# Reshaping a nanobody interface with ammonia monooxygenase

The starting design was a 126-residue nanobody that sat against ammonia monooxygenase, or possibly one domain of it, using all three CDR loops and part of its framework. Every structure and binding effect described here was computed, and none was measured.

Target sequence: MPKLHPTALGSLLFECPCGDLHVIYPAGCAAQHPARWQWNGSLEAPTFSPSLRVAYALPGGTEHVCHSFITDGRIQFCADSTHPLAGQTVDIPEWEG

Starting nanobody: QVQLQESGGGLVQPGGSLRLSCAASGFSFRYRTLYWVRQAPEKGLEWVSTIHPDGGETYYKDSVKGRFTVSRDNAKNTLYLQMNSLKPEDAAQYYCAKYVVADGFDPDNLSNILYRGQGTQVTVSS

Predicted structure:
Amino acid sequence: MPKLHPTALGSLLFECPCGDLHVIYPAGCAAQHPARWQWNGSLEAPTFSPSLRVAYALPGGTEHVCHSFITDGRIQFCADSTHPLAGQTVDIPEWEG
Amino acid sequence: QVQLQESGGGLVQPGGSLRLSCAASGFSFRYRTLYWVRQAPEKGLEWVSTIHPDGGETYYKDSVKGRFTVSRDNAKNTLYLQMNSLKPEDAAQYYCAKYVVADGFDPDNLSNILYRGQGTQVTVSS
């Protein structure tokens, strides 16, 4: 069962265990995002390089950070992540959507 | 289509309690971090509480710690906020919320937009 969901422009969506829906942009996709990742081409067991770092401010200014490496469909959260899975490696859930 | 619908607001006296509910549909509720945020008249949106997936860890704004409890029922796709010892400064429109899509490289990206319902009013009066 796939863990990634491709969009029409070739970006890839996944349900992150941190609690967000994340988008990642593989090399060669048509999306207008400036960053690109190397991808092993697998929807079921994705590997990306380099790391994915998602950061934004909550209302009132508190920063949320989700920083990870994705290998063979597992996500390894770096210690600088602000959510409870920081420092842990878990499976990316199957795409349900 | 994503829907968030808050209920349970009302008028209470200082020191009173209310329990807010948020009915959710149109997304994978059990995998999503959810938030309570509030807005008093003529003020900006203020974060109140966070709950991570699977009834995970909870976080609170300092001024509500010990008085408010966030919880979720993934079987019912419902988020709750139990509010005890209410103070006049807690009066606000309360919203449950989630982010649409999170993308960390573009602060102007629509993926960082906080989606919220229509809200429910909490009024605290002497």
């Amino acid at each position: 069962m796939p863990k990634l969901h491709p969009t029409a422009l070739g970006s890839l969506l996944f349900e992150c265990p941190c609690g967000d829906l994340h988008v990642i942009y593989p090399a060669g996709c048509a999306a207008q995002h400036p960053a690109r990742w190397q991808w092993n081409g697998s929807l079921e067991a994705p590997t990306f390089s380099p790391s994915l770092r998602v950061a934004y401010a909550l209302p009132g200014g508190t920063e949320h950070v989700c920083h990870s490496f994705i290998t063979d469909g597992r996500i390894q959260f770096c210690a600088d992540s602000t959510h409870p899975l920081a420092g842990q490696t878990v499976d990316i859930p199957e795409w349900e959507g | 289509q994503v829907q968030l619908q808050e209920s349970g607001g009302g008028l209470v006296q200082p020191g009173g309690s209310l329990r807010l509910s948020c009915a959710a549909s149109g997304f994978s509720f059990r995998y999503r971090t959810l938030y309570w945020v509030r807005q008093a008249p003529e003020k900006g949106l203020e974060w109140v509480s966070t709950i991570h997936p699977d009834g995970g860890e909870t976080y609170y704004k300092d001024s509500v710690k010990g008085r408010f409890t966030v919880s979720r029922d993934n079987a019912k796709n419902t988020l709750y906020l139990q509010m005890n010892s209410l103070k006049p400064e807690d009066a606000a429109q309360y919203y449950c919320a989630k982010y649409v899509v999170a993308d960390g490289f573009d602060p102007d990206n629509l993926s960082n937009i906080l989606y919220r319902g229509q809200g429910t009013q909490v009024t605290v009066s002497s």

Numbering runs sequentially along each chain and follows no antibody scheme. Residues belong to the binder unless marked as the target's.

The backbones met at hydrogen bonds from T33 in CDR1 to target G19 and from A102 in CDR3 to target L21. Elsewhere, CDR1 reached target E15 and E96, CDR2 rested on target G19 and P84, and CDR3 extended across target V23 toward target H33. Y35, Y99 and framework W47 gathered around the target stretch from Y56 to P59. Each step altered the working design, meaning the best one so far.

## 1. R32Y and F105Y

With R32Y and F105Y swapped in, the nanobody ended up a weaker predicted binder. R32 in CDR1 had hydrogen-bonded to the backbone of target G19 and leaned on target D20, while F105 in CDR3 lay against target H33, A35 and W37.

The variant could not be placed reliably, so its contacts were unknown. Removing a positive charge beside an aspartate may have hurt, but the substitutions were not separated. The starting design was retained.

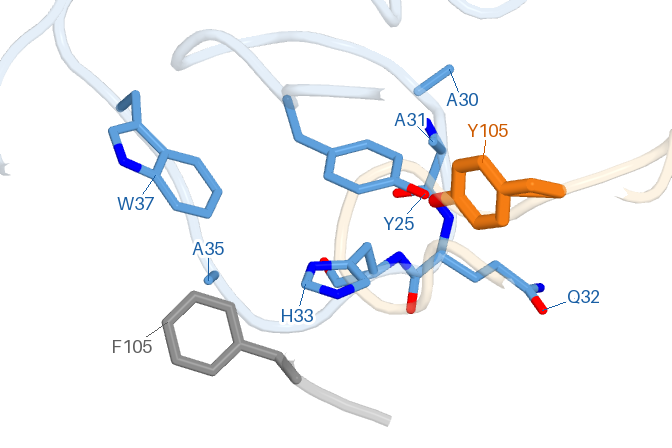
F105Y laid onto the earlier pose, with the old side chain gray, the new one orange, and target residues including H33, A35 and W37 blue. In every panel, a dashed line is a polar contact in that particular model; a bond that most other predictions lack is treated as absent in the text.

## 2. H52Y and A102L

It seemed from the prediction that the H52Y and A102L variant bound more strongly than the working design. In CDR2, H52 had touched only target P84, whereas the longer tyrosine also reached target H64 and H83. L102 kept alanine's contacts with target D20 and Y56 and its backbone bond to target L21.

W47 gained a backbone hydrogen bond with target P59 and V101 reached target L13, although Y31 let go of target P93 and E96. The larger side chains plausibly filled the interface better, but neither could be credited alone. Both were carried forward.

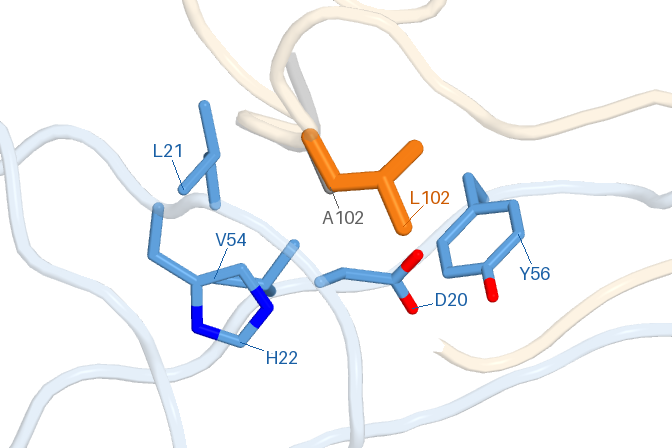
A102L beside target D20, L21, H22, V54 and Y56.

## 3. R32Y and L102E

Introducing R32Y and L102E lowered the predicted affinity, and both were discarded. R32 had bonded to the backbone of target G19, and L102 had rested against target D20 and Y56. No dependable pose emerged afterward. Glutamate could have been repelled by target D20, but R32Y had also appeared in step 1 and was equally suspect.

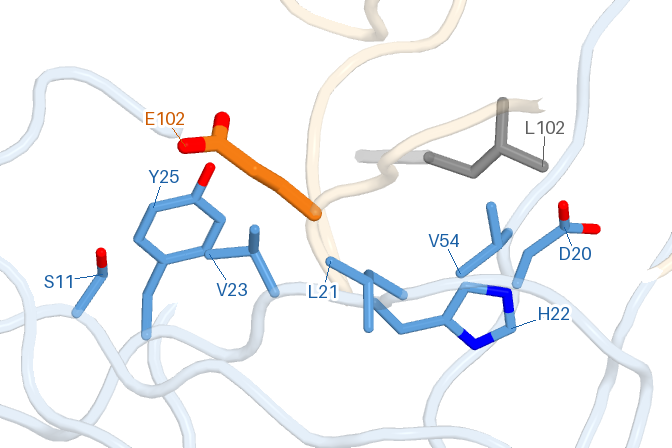
L102E laid onto the earlier pose, near target D20, L21, H22 and V54.

## 4. Y52T and G104H

The Y52T and G104H variant probably bound far worse, judging by the computation, and was dropped. Y52 had covered target H64, H83 and P84, while G104 in CDR3 only grazed target V54 and A55.

The variant's position was too uncertain to read. Threonine lacks tyrosine's reach, and replacing glycine both adds bulk and restricts the backbone, so either substitution could have been responsible.

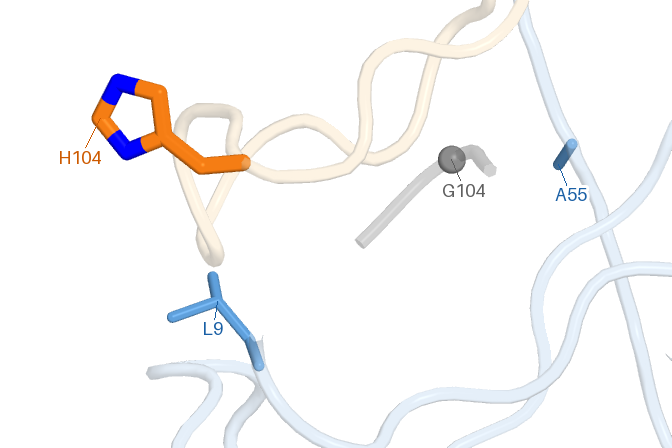
G104H laid onto the earlier pose, with target L9 and A55.

## 5. F105S and D106L

F105S with D106L left the predicted affinity about as it was. F105 had been lying on target H33 and P34, whereas serine merely brushed target H33 and R53. Its CDR3 neighbor at position 106 made no lasting contact as either aspartate or leucine. The ring at 105 apparently contributed little, a reminder that a visible contact need not be valuable. The working design stayed unchanged.

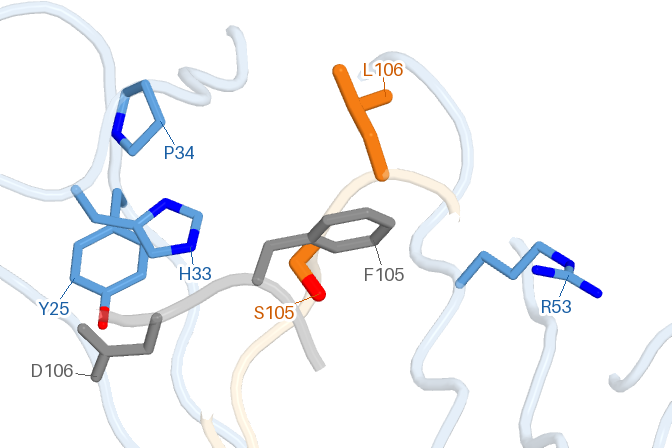
F105S and D106L with target Y25, H33, P34 and R53.

## 6. T33I

Swapping in T33I gave a weaker binder in the model. T33 had nestled against target G19, pairing backbone to backbone, and had also hydrogen-bonded to the backbone of target C18.

The isoleucine variant had no trustworthy placement. Both side chains branch near the backbone, but isoleucine is larger and has no hydroxyl, which probably suited this close, polar spot poorly. Threonine stayed.

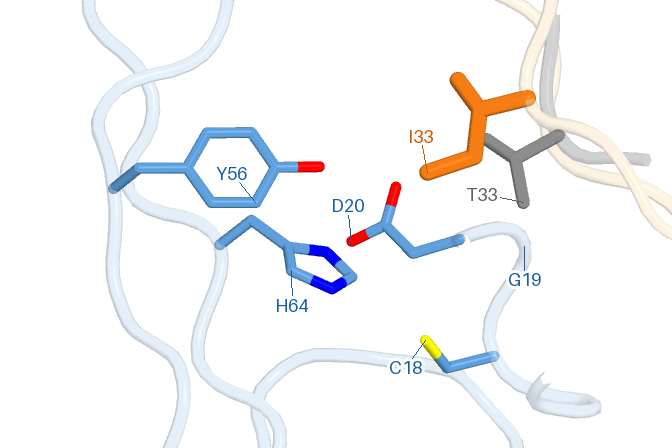
T33I among target C18, G19, D20, Y56 and H64.

## 7. P53T

The P53T variant seemed, as modelled, to bind less strongly than the working design. P53 in CDR2 had sat on target G19, but threonine only skimmed target P17 and G19. R32 lost its bond to target G19, and L102 lost both its contact with target D20 and its backbone bond to target L21.

Gains elsewhere, including a salt bridge from R30 to target E96, did not compensate. Proline's rigid ring may have helped seat the binder on this turn of the target, and it was kept.

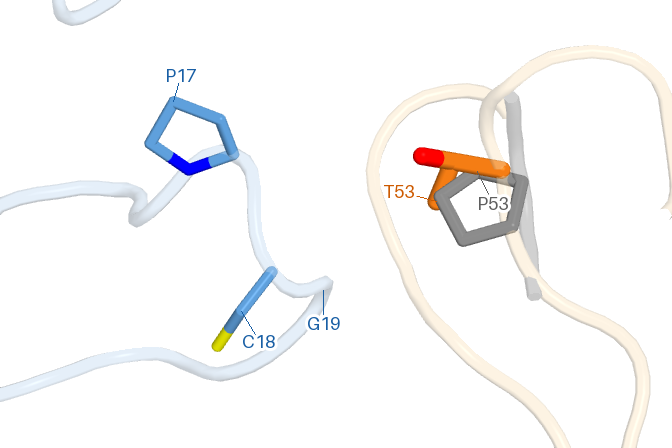
P53T beside target P17, C18 and G19.

## 8. V101W

Introducing V101W into CDR3 reduced the computed affinity. Valine had fitted against a hydrophobic patch of target L13, L21 and V23, and with tryptophan the complex could not be modelled convincingly. Hydrophobicity alone was evidently insufficient, perhaps because the indole was too large for the space. V101 remained.

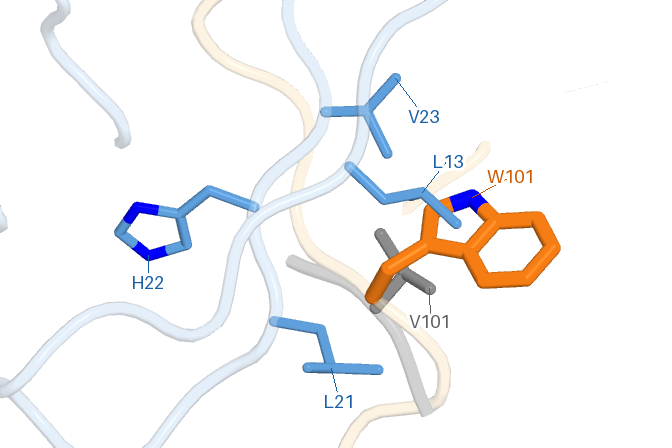
V101W with target L13, L21, H22 and V23.

## 9. Y52N and D103R

The Y52N and D103R variant was predicted to bind far worse and was set aside. Y52 had spanned target H64, H83 and P84, while D103 in CDR3 touched target V23 and hydrogen-bonded to target Y25.

No reliable arrangement was found for the variant. As in step 4, a large loss accompanied removal of the ring at 52, although exchanging a short acid for a long cation could also explain it.

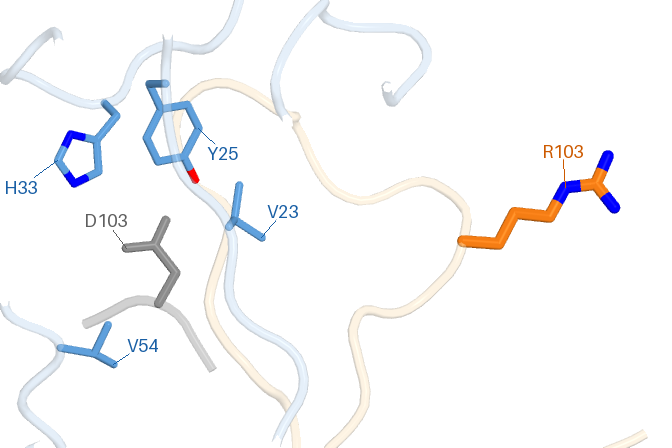
D103R laid onto the earlier pose, with target V23, Y25, H33 and V54.

## 10. P53H

P53H sharply weakened the predicted affinity. Where proline had rested on target G19, histidine left the binding geometry unresolved. Together with step 7, this suggested a need for proline's compact, constrained shape, with the bulkier histidine tolerated even less than threonine. The substitution was rejected.

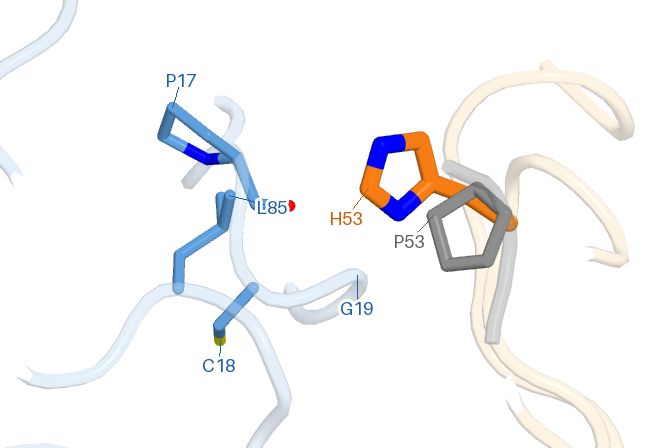
P53H near target P17, C18, G19 and L85.

## 11. L102V

With L102V swapped in, the nanobody was expected to bind much like the working design. Valine preserved the contacts with target D20 and Y56 and the backbone bond to target L21, and added target V54. P53 picked up target C18 while V101 lost target L13. Either branched hydrophobic side chain appeared adequate here, and leucine stayed.

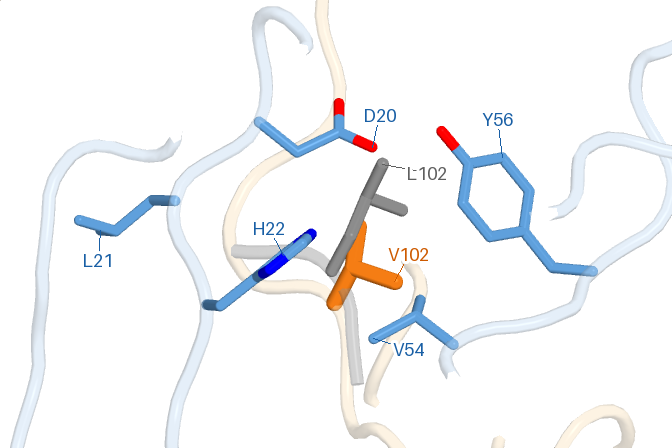
L102V beside target D20, L21, H22, V54 and Y56.

## 12. F105N

It seemed that the F105N variant bound about as strongly as the working design in the calculation. Phenylalanine's packing against target H33 and P34 gave way to a glancing contact with target R53. This single substitution supported the inference from step 5 that the ring was dispensable, but it offered no gain and was not adopted.

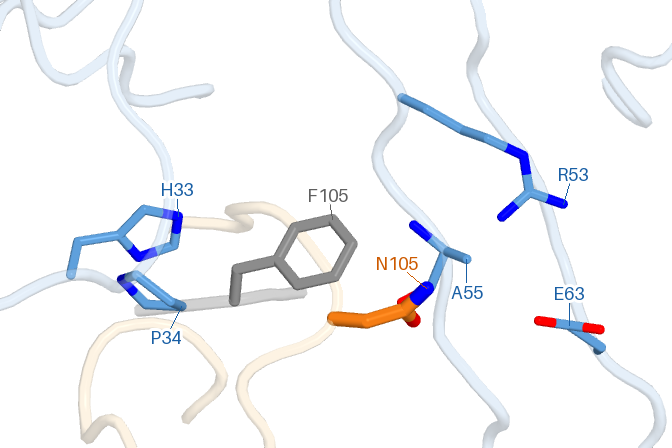
F105N with target H33, P34, R53, A55 and E63.

## 13. E57T

Introducing E57T into CDR2 raised the predicted affinity. Both glutamate and threonine lay against target P84, so the differences appeared elsewhere. Y31 regained target P93, Y35 reached target P59, and W47 traded target L58 for target G60. Framework L45 lost target P59, and T33 lost its hydrogen bond to target C18.

A short, neutral side chain may be easier to bury against proline than a carboxylate, though the contacts did not clearly explain the gain. E57T joined the working design.

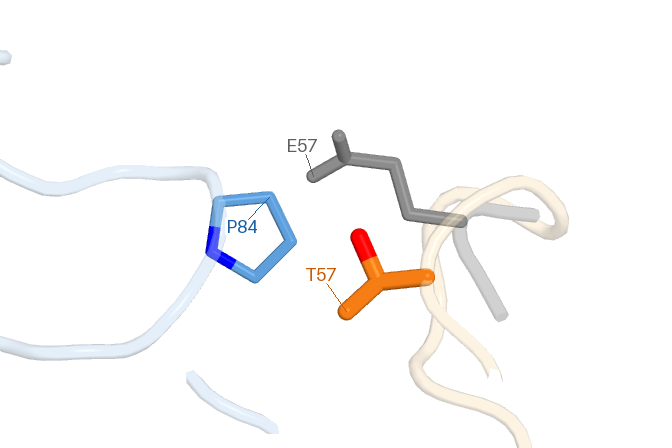
E57T beside target P84.

## 14. D54M

The D54M variant probably bound about equally well, according to the model. D54 in CDR2 had touched target P84, whereas methionine found no steady partner and the binder shifted. R30 and Y31 engaged target E96 in place of S28, while Y35 and W47 lost target P59 and G60, respectively. These changes may have cancelled out, and D54 was retained.

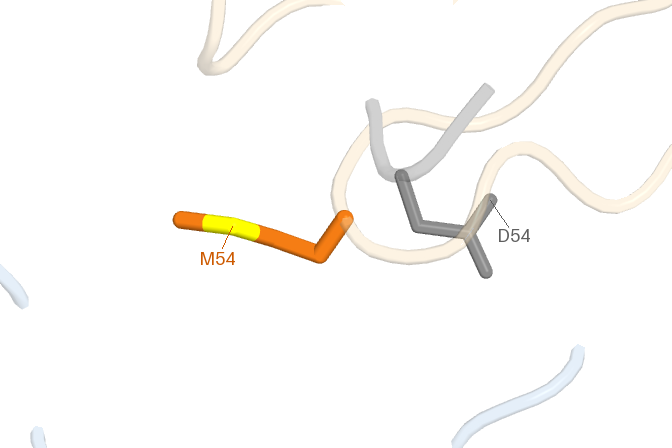
D54M with the old binder laid onto the new pose and no target residue close enough to draw.

## 15. D103N

D103N improved the computed affinity and was carried forward. By this stage D103 no longer held any steady target contact, and asparagine settled against target V23.

The amide is nearly the same size as the carboxylate but uncharged, so it probably cost less to remove from water beside a hydrophobic residue. That reading also fitted the loss with arginine in step 9, although a second substitution clouded that comparison.

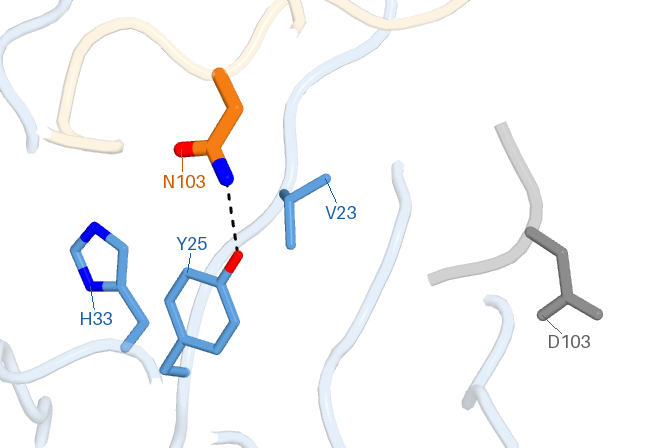
D103N with the old binder laid onto the new pose, near target V23, Y25 and H33.

## 16. T33Y and Y99G

Swapping in T33Y and Y99G produced a far weaker predicted binder. T33 had hugged target G19, and Y99 in CDR3 had lain against target Y56 and P59. The variant yielded no credible pose. Tyrosine may have crowded the first site while glycine emptied the second, but their shares were unknown. Neither was kept.

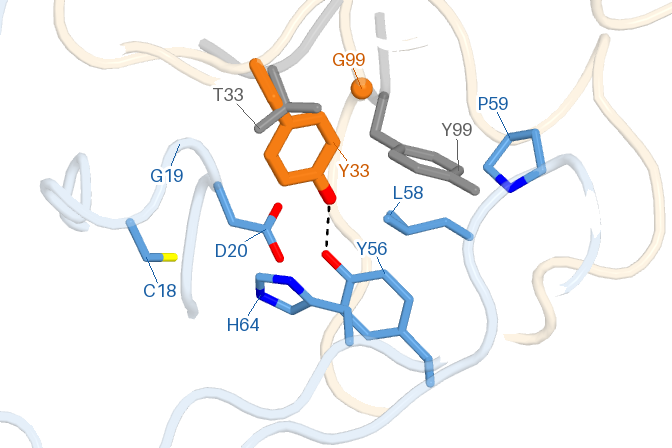
T33Y and Y99G among target residues including G19, D20, Y56 and P59.

## 17. Y35F

The Y35F variant appeared in the prediction to bind less strongly than the working design. Phenylalanine kept this CDR1 position's contacts with target L58 and P59, yet the backbone bond between L102 and target L21 disappeared, as in step 7. The hydroxyl may have supported CDR3 indirectly, though the contacts did not show how. Y35 stayed.

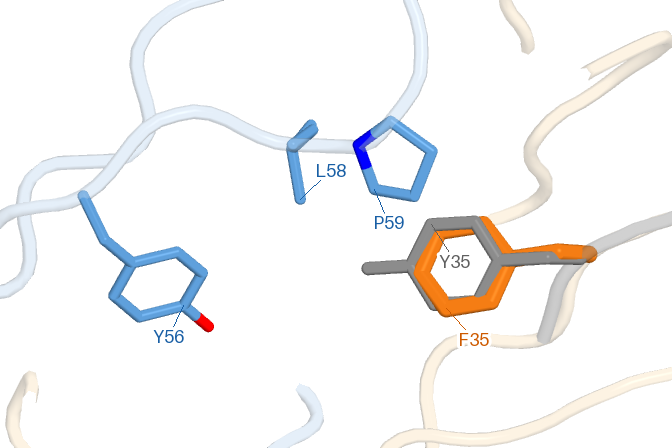
Y35F beside target Y56, L58 and P59.

## The resulting design

The best design came from step 15 and carried H52Y, E57T, A102L and D103N. It was predicted to bind far better than the starting nanobody, with moderate confidence in the modelled interface.

Final nanobody: QVQLQESGGGLVQPGGSLRLSCAASGFSFRYRTLYWVRQAPEKGLEWVSTIYPDGGTTYYKDSVKGRFTVSRDNAKNTLYLQMNSLKPEDAAQYYCAKYVVLNGFDPDNLSNILYRGQGTQVTVSS

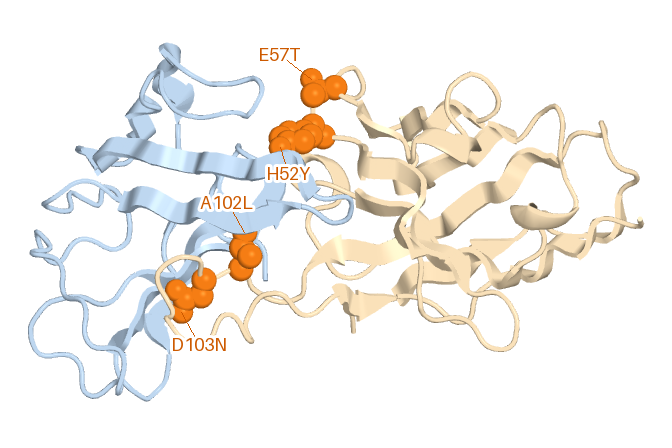
The whole final complex, with the target pale blue, the binder pale orange, and the side chains of H52Y, E57T, A102L and D103N as orange spheres.

## What this target wants

The predictions favored a close fit along target C18 to L21, with backbone hydrogen bonds from binder positions 33 and 102. That fit went with a small, polar threonine at 33, proline at 53, a compact valine at 101, and leucine or valine at 102.

Around this core, they favored tyrosine at 35 against target L58 and P59. Tyrosines at 52, facing target H64, H83 and P84, and at 99, facing target Y56 and P59, also looked valuable, although both were changed only alongside other positions. The clearest gains came from replacing acids with neutral polar residues beside nonpolar surfaces: threonine at 57 by target P84 and asparagine at 103 by target V23. Positions 54, 105 and 106 appeared more tolerant.

The predictions argued against added bulk at 33 or 101, replacing P53, and removing the hydroxyl of Y35. On the weaker evidence of paired substitutions, they also discouraged tyrosine at 32, small residues at 52 or 99, glutamate at 102, arginine at 103 and histidine at 104.